# Fitting a nanobody to the helix and strand of HypA

A tyrosine on a helix, next to a strand of alternating hydrophobic and acidic residues, marked this site on the bacterial hydrogenase maturation factor HypA. The binder was a 122-residue nanobody. Nothing was assayed: all structures and effects on binding were computed.

Target sequence: MHELYLAESIINIVGDYAARDGFKKVNSVSLSYGRLSCIEAKTLQFAFDVQAKGTPAQGAALEFQVLPAIVHCFSCEKDLEVKAHTGTCPSCGGYEVILTAGTEELQILELDVD

Starting nanobody: EVQLQASGGGFVQPGGSLRLSCAASGSTFSTINIGWFRQAPGKEREFVSAITGSDVKVSYYADSVKGRFTISRDNSKNTVYLQMNSLRAEDTATYYCAPFDPDKDASEYGYWGQGTQVTVSS

Numbering runs sequentially along each chain rather than following an antibody scheme. The nanobody's CDR2 lay along the target strand, with Lys57 and Ser59 making backbone hydrogen bonds to HypA's Leu109, Leu111 and Val113. Its Val56 and Val58 packed against HypA's Tyr17 and nearby hydrophobic residues. Each round mutated the current lead, the best nanobody so far.

## Round 1: Position 102

Arginine in place of Pro102, in CDR3, had the predicted consequence of strengthening binding. Proline had made no steady contact, whereas arginine hydrogen-bonded to the backbone of HypA's Asp21. Its reach and hydrogen-bond donors probably supplied an extra attachment. This variant became the current lead.

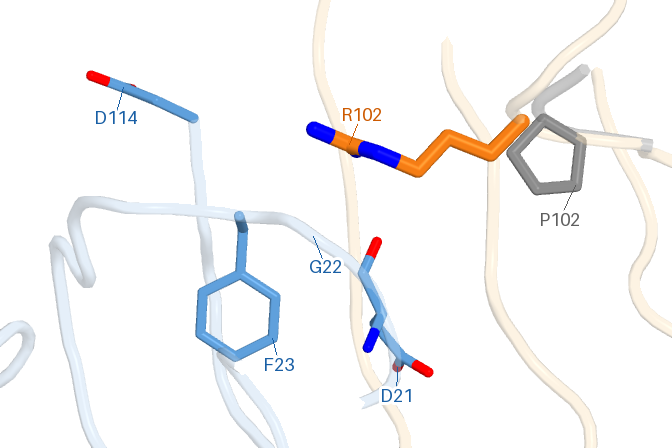
Arginine in place of Pro102 near HypA's Asp21, Gly22, Phe23 and Asp114, with the old side chain gray, the new one orange and target residues blue. The close-ups each come from a single predicted structure, whose polar contacts are dashed; the text counts only contacts that most of the models share.

## Round 2: Positions 57 and 102

Where arginine stood in place of Lys57 and proline in place of Arg102, predicted affinity slipped. Arg57 kept lysine's backbone bonds and added a salt bridge to HypA's Glu110, but Pro102 only grazed the target's Asp21. Given round 1, losing Arg102 was the likelier cause. Neither mutation was kept.

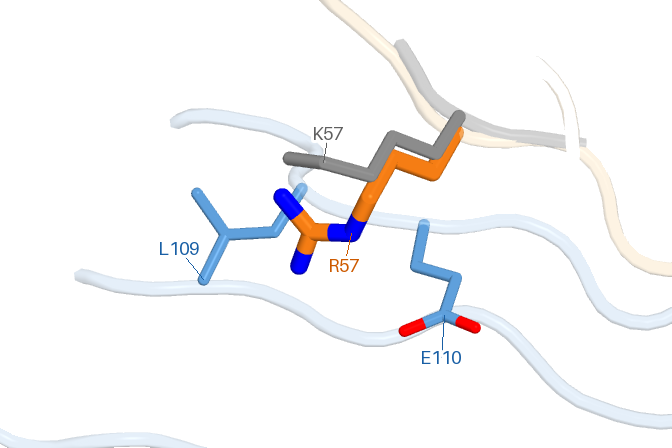
Arginine in place of Lys57, with HypA's Leu109 and Glu110.

## Round 3: Position 102

The form with lysine in place of Arg102 was predicted to grip the target about as tightly. Lysine rested against HypA's Asp21 without arginine's hydrogen bond, suggesting that a long, positive side chain mattered more than that particular bond. Arginine stayed.

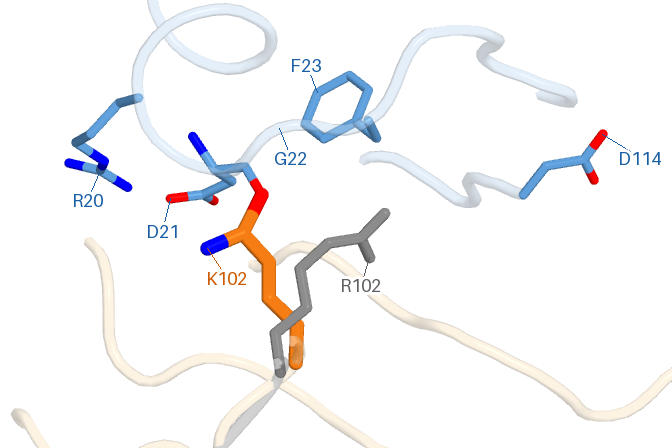
Lysine in place of Arg102, with HypA's Arg20, Asp21, Gly22, Phe23 and Asp114.

## Round 4: Position 56

Isoleucine in place of Val56 strengthened modelled binding. Both residues packed against HypA's Tyr17, Ile108, Glu110 and Leu111, and the binder's Ser59 now gained a further hydrogen bond to the Leu111 backbone. Isoleucine keeps valine's branched shape and adds a carbon, which probably filled this largely hydrophobic patch better. It joined Arg102 in the current lead.

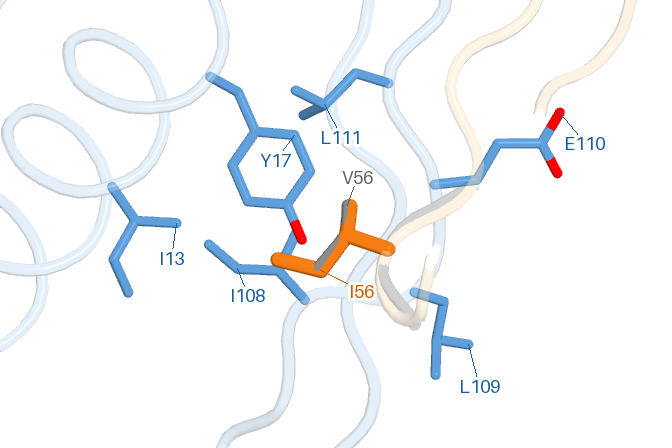
Isoleucine in place of Val56, with HypA's Ile13, Tyr17 and Ile108 through Leu111.

## Round 5: Position 58

With alanine in place of Val58, computed affinity fell sharply. Valine had packed against HypA's Tyr17, Phe23, Leu111 and Val113, and the variant could not be placed reliably on the target. A lone methyl group was presumably too small to span this cluster. Valine was retained.

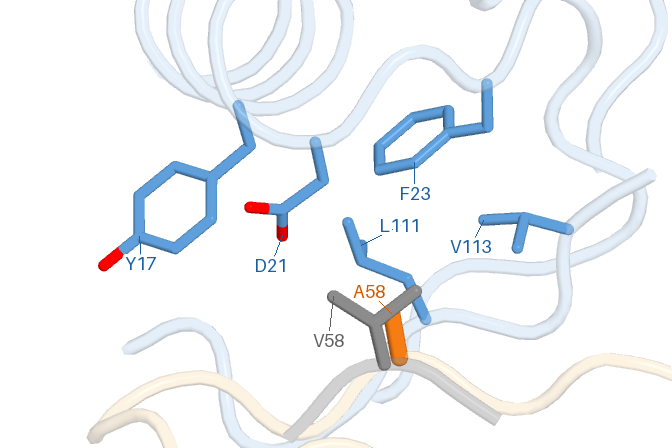
Alanine in place of Val58, with HypA's Tyr17, Asp21, Phe23, Leu111 and Val113.

## Round 6: Position 102

Tried on the Ile56 lead, the form with lysine in place of Arg102 was expected to hold the target about as tightly. Here both side chains merely brushed HypA's Asp21, again suggesting that no fixed hydrogen bond was required. The current lead stood.

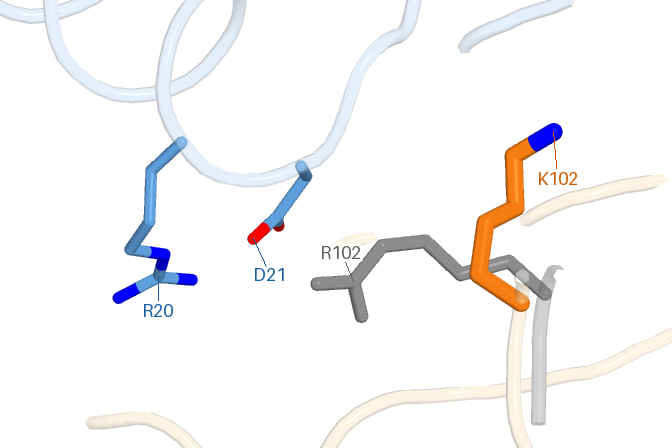
Lysine in place of Arg102, with HypA's Arg20 and Asp21.

## Round 7: Position 59

The predicted consequence of tyrosine in place of Ser59 was greatly weakened binding. Serine had hydrogen-bonded to HypA's Glu110 and paired with the backbone of its Leu111 and Val113. The variant had no dependable binding arrangement, perhaps because a rigid aromatic ring suited this acidic face poorly. It was discarded.

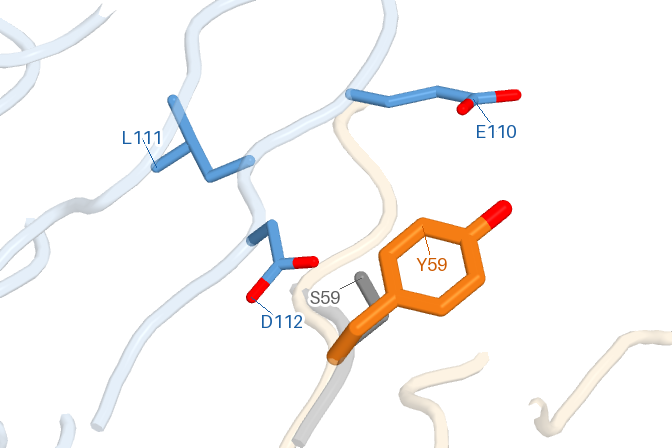
Tyrosine in place of Ser59, with HypA's Glu110, Leu111 and Asp112.

## Round 8: Positions 56 and 59

Where lysine was put in place of Ile56 and asparagine in place of Ser59, predicted affinity dropped steeply. Asn59 kept the backbone pairing and hydrogen-bonded to HypA's Glu110 and Asp112. Lys56, however, lost isoleucine's packing and only skimmed the target's Tyr17 and Arg20.

The binder's Tyr61 gained a backbone bond to HypA's Val113, but its Lys57 lost the one to Leu109, and its Asp63 approached the like-charged Asp114. A charge at the hydrophobic patch was the likelier problem, though the mutations were not separated. Both were dropped.

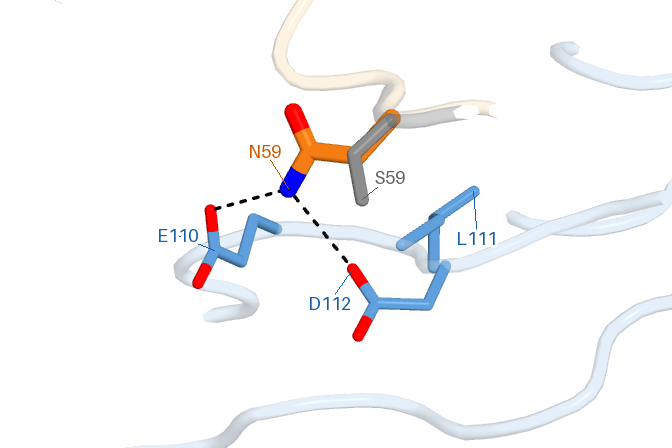
Asparagine in place of Ser59, with HypA's Glu110, Leu111 and Asp112.

## Round 9: Position 57

The form with phenylalanine in place of Lys57 was predicted to grip far less tightly. Lysine had bonded through its backbone to HypA's Leu109 and Leu111 while lying against Glu110; with phenylalanine, the complex became uncertain. An uncharged ring was plausibly a poor neighbor for that glutamate. Lysine remained.

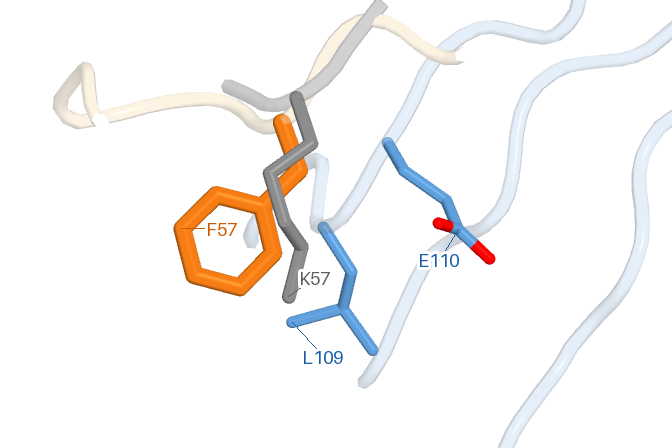
Phenylalanine in place of Lys57, with HypA's Leu109 and Glu110.

## Round 10: Positions 56 and 102

Methionine in place of Ile56, together with glutamate in place of Arg102, greatly weakened computed binding. No trustworthy arrangement emerged. Flexible methionine may have fitted against HypA's Tyr17 less snugly, and glutamate may have been repelled by the target's Asp21. Either could have been responsible, and neither was kept.

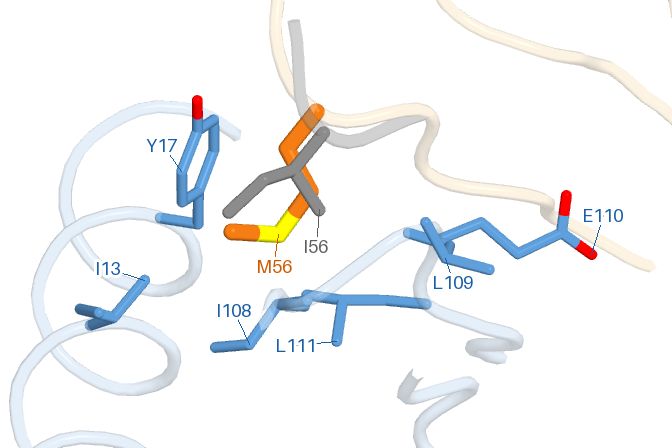
Methionine in place of Ile56, with HypA's Ile13, Tyr17 and Ile108 through Leu111.

## Round 11: Position 55

With leucine in place of Asp55, in CDR2, modelled affinity plunged. Aspartate had lightly touched HypA's Tyr17 and Leu109, and leucine brushed only the latter. The binder's Ser59 also lost its extra bond to the target's Leu111 backbone. These small changes did not explain so large a loss. Aspartate stayed.

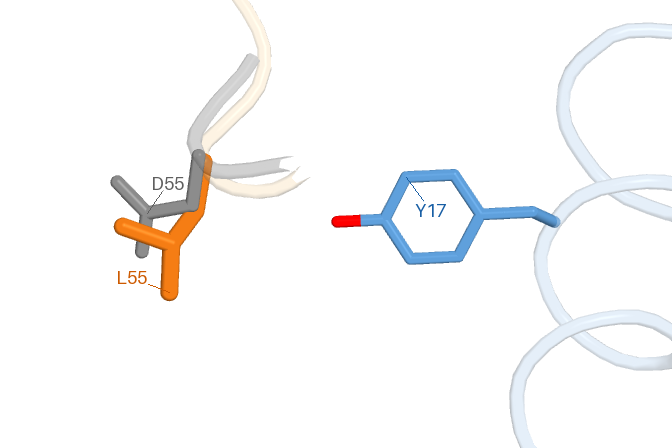
Leucine in place of Asp55, with HypA's Tyr17.

## Round 12: Position 56

The form with serine in place of Ile56 was expected to hold the target far less tightly. Its position on HypA could not be established. Small, polar serine presumably could not replace isoleucine's packing against the target's Tyr17, Ile108 and Leu111. Isoleucine was retained.

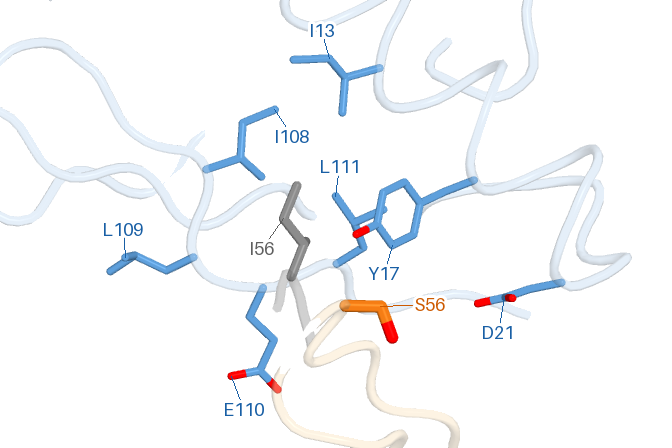
Serine in place of Ile56, laid onto the earlier design's pose, with HypA's Ile13, Tyr17, Asp21 and Ile108 through Leu111.

## Round 13: Position 102

Tyrosine in place of Arg102 had the predicted consequence of weakening binding. Tyrosine packed against HypA's Asp21, which arginine had only grazed, while the binder's Ser59 lost its extra bond to the target's Leu111. Positive charge apparently counted for more here than close contact. Arginine was kept.

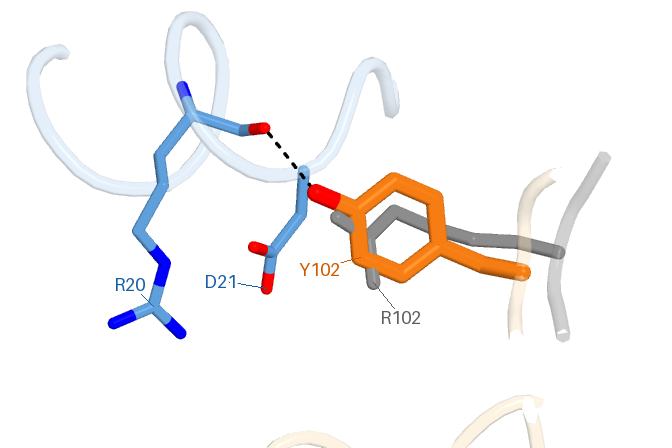
Tyrosine in place of Arg102, with HypA's Arg20 and Asp21.

## Round 14: Positions 51 and 58

Where tyrosine stood in place of Ile51 and phenylalanine in place of Val58, predicted affinity fell a long way. Ile51, in CDR2, had scarcely met HypA's Glu110, whereas Val58 had sat within the hydrophobic cluster. The variant found no convincing fit. Either ring might have caused crowding, and both were rejected.

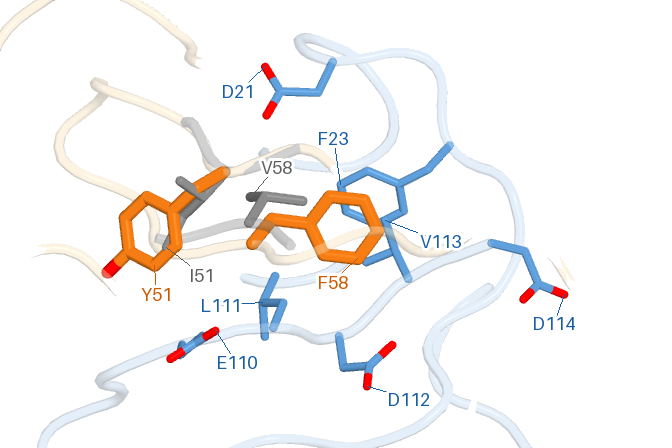
Phenylalanine in place of Val58 and tyrosine in place of Ile51, laid onto the earlier design's pose, with HypA's Asp21, Phe23 and Glu110 through Asp114.

## Round 15: Positions 55 and 59

The form with glutamate in place of Asp55 and arginine in place of Ser59 was predicted to grip more tightly. Glu55, like aspartate, only skimmed HypA's Tyr17 and Leu109. Arg59 kept the backbone pairing and formed salt bridges with the target's Glu110 and Asp112, also packing on Asp112 as the binder's Tyr61 lost that contact.

Alternate side chains on a strand point the same way, so one arginine could reach both acids. This plausibly explained the gain, although neither mutation was tested alone. Both entered the current lead.

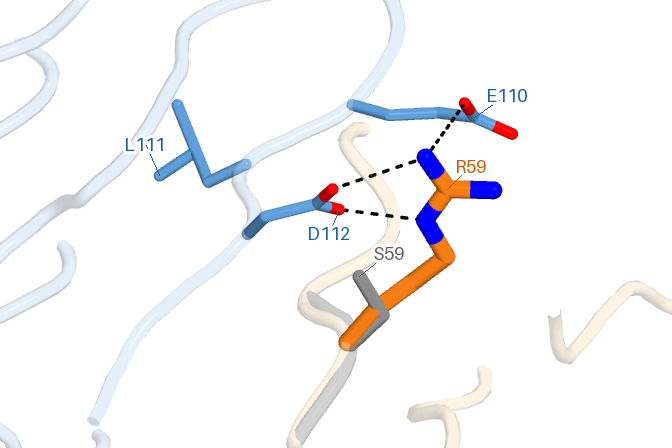
Arginine in place of Ser59, with HypA's Glu110, Leu111 and Asp112.

## Round 16: Position 57

Arginine in place of Lys57 roughly preserved modelled binding. It kept the backbone bonds and added a salt bridge to HypA's Glu110, against which the binder's Arg59 now also packed. A second bridge to an already paired glutamate perhaps offered little. Lysine stayed.

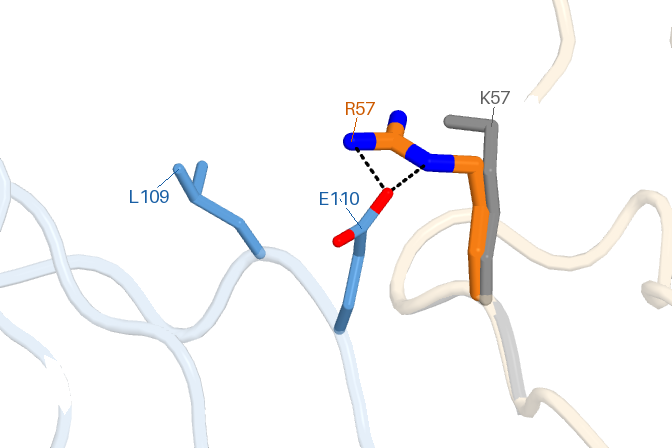
Arginine in place of Lys57, with HypA's Leu109 and Glu110.

## What HypA wants from a binder

The best design came from round 15 and carried Glu55, Ile56, Arg59 and Arg102. It was predicted to bind far better than the starting nanobody, with a confidently modelled interface.

Final nanobody: EVQLQASGGGFVQPGGSLRLSCAASGSTFSTINIGWFRQAPGKEREFVSAITGSEIKVRYYADSVKGRFTISRDNSKNTVYLQMNSLRAEDTATYYCAPFDRDKDASEYGYWGQGTQVTVSS

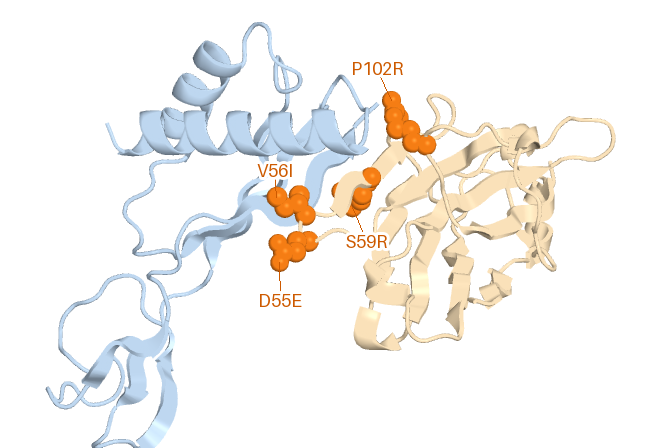
The final complex, with HypA pale blue, the nanobody pale orange and side chains that differ from the start as orange spheres.

The predictions favor a CDR2 that pairs with the target strand through the backbone of positions 57 and 59, with side chains alternating to match it. Binder positions 56 and 58 call for branched hydrophobic residues, isoleucine and valine respectively, against HypA's Tyr17 and its neighbors. Facing the target's Glu110 and Asp112, lysine or arginine suits position 57, and arginine appears to suit 59.

At the margins, the predictions favor a long, positive residue at 102, where the final arginine bonded to the backbone of HypA's Gly22 and packed on Phe23, and an acidic residue at 55. The framework's Tyr60 packed on the target's Val113 and its Lys66 bridged to Asp114, though neither was varied.

The predictions argue against serine at 56, alanine at 58, leucine at 55, aromatic rings at 57 or 59, and proline or tyrosine at 102. Lysine or methionine at 56, glutamate at 102 and rings at 51 or 58 are also suspect, but were tried only in pairs.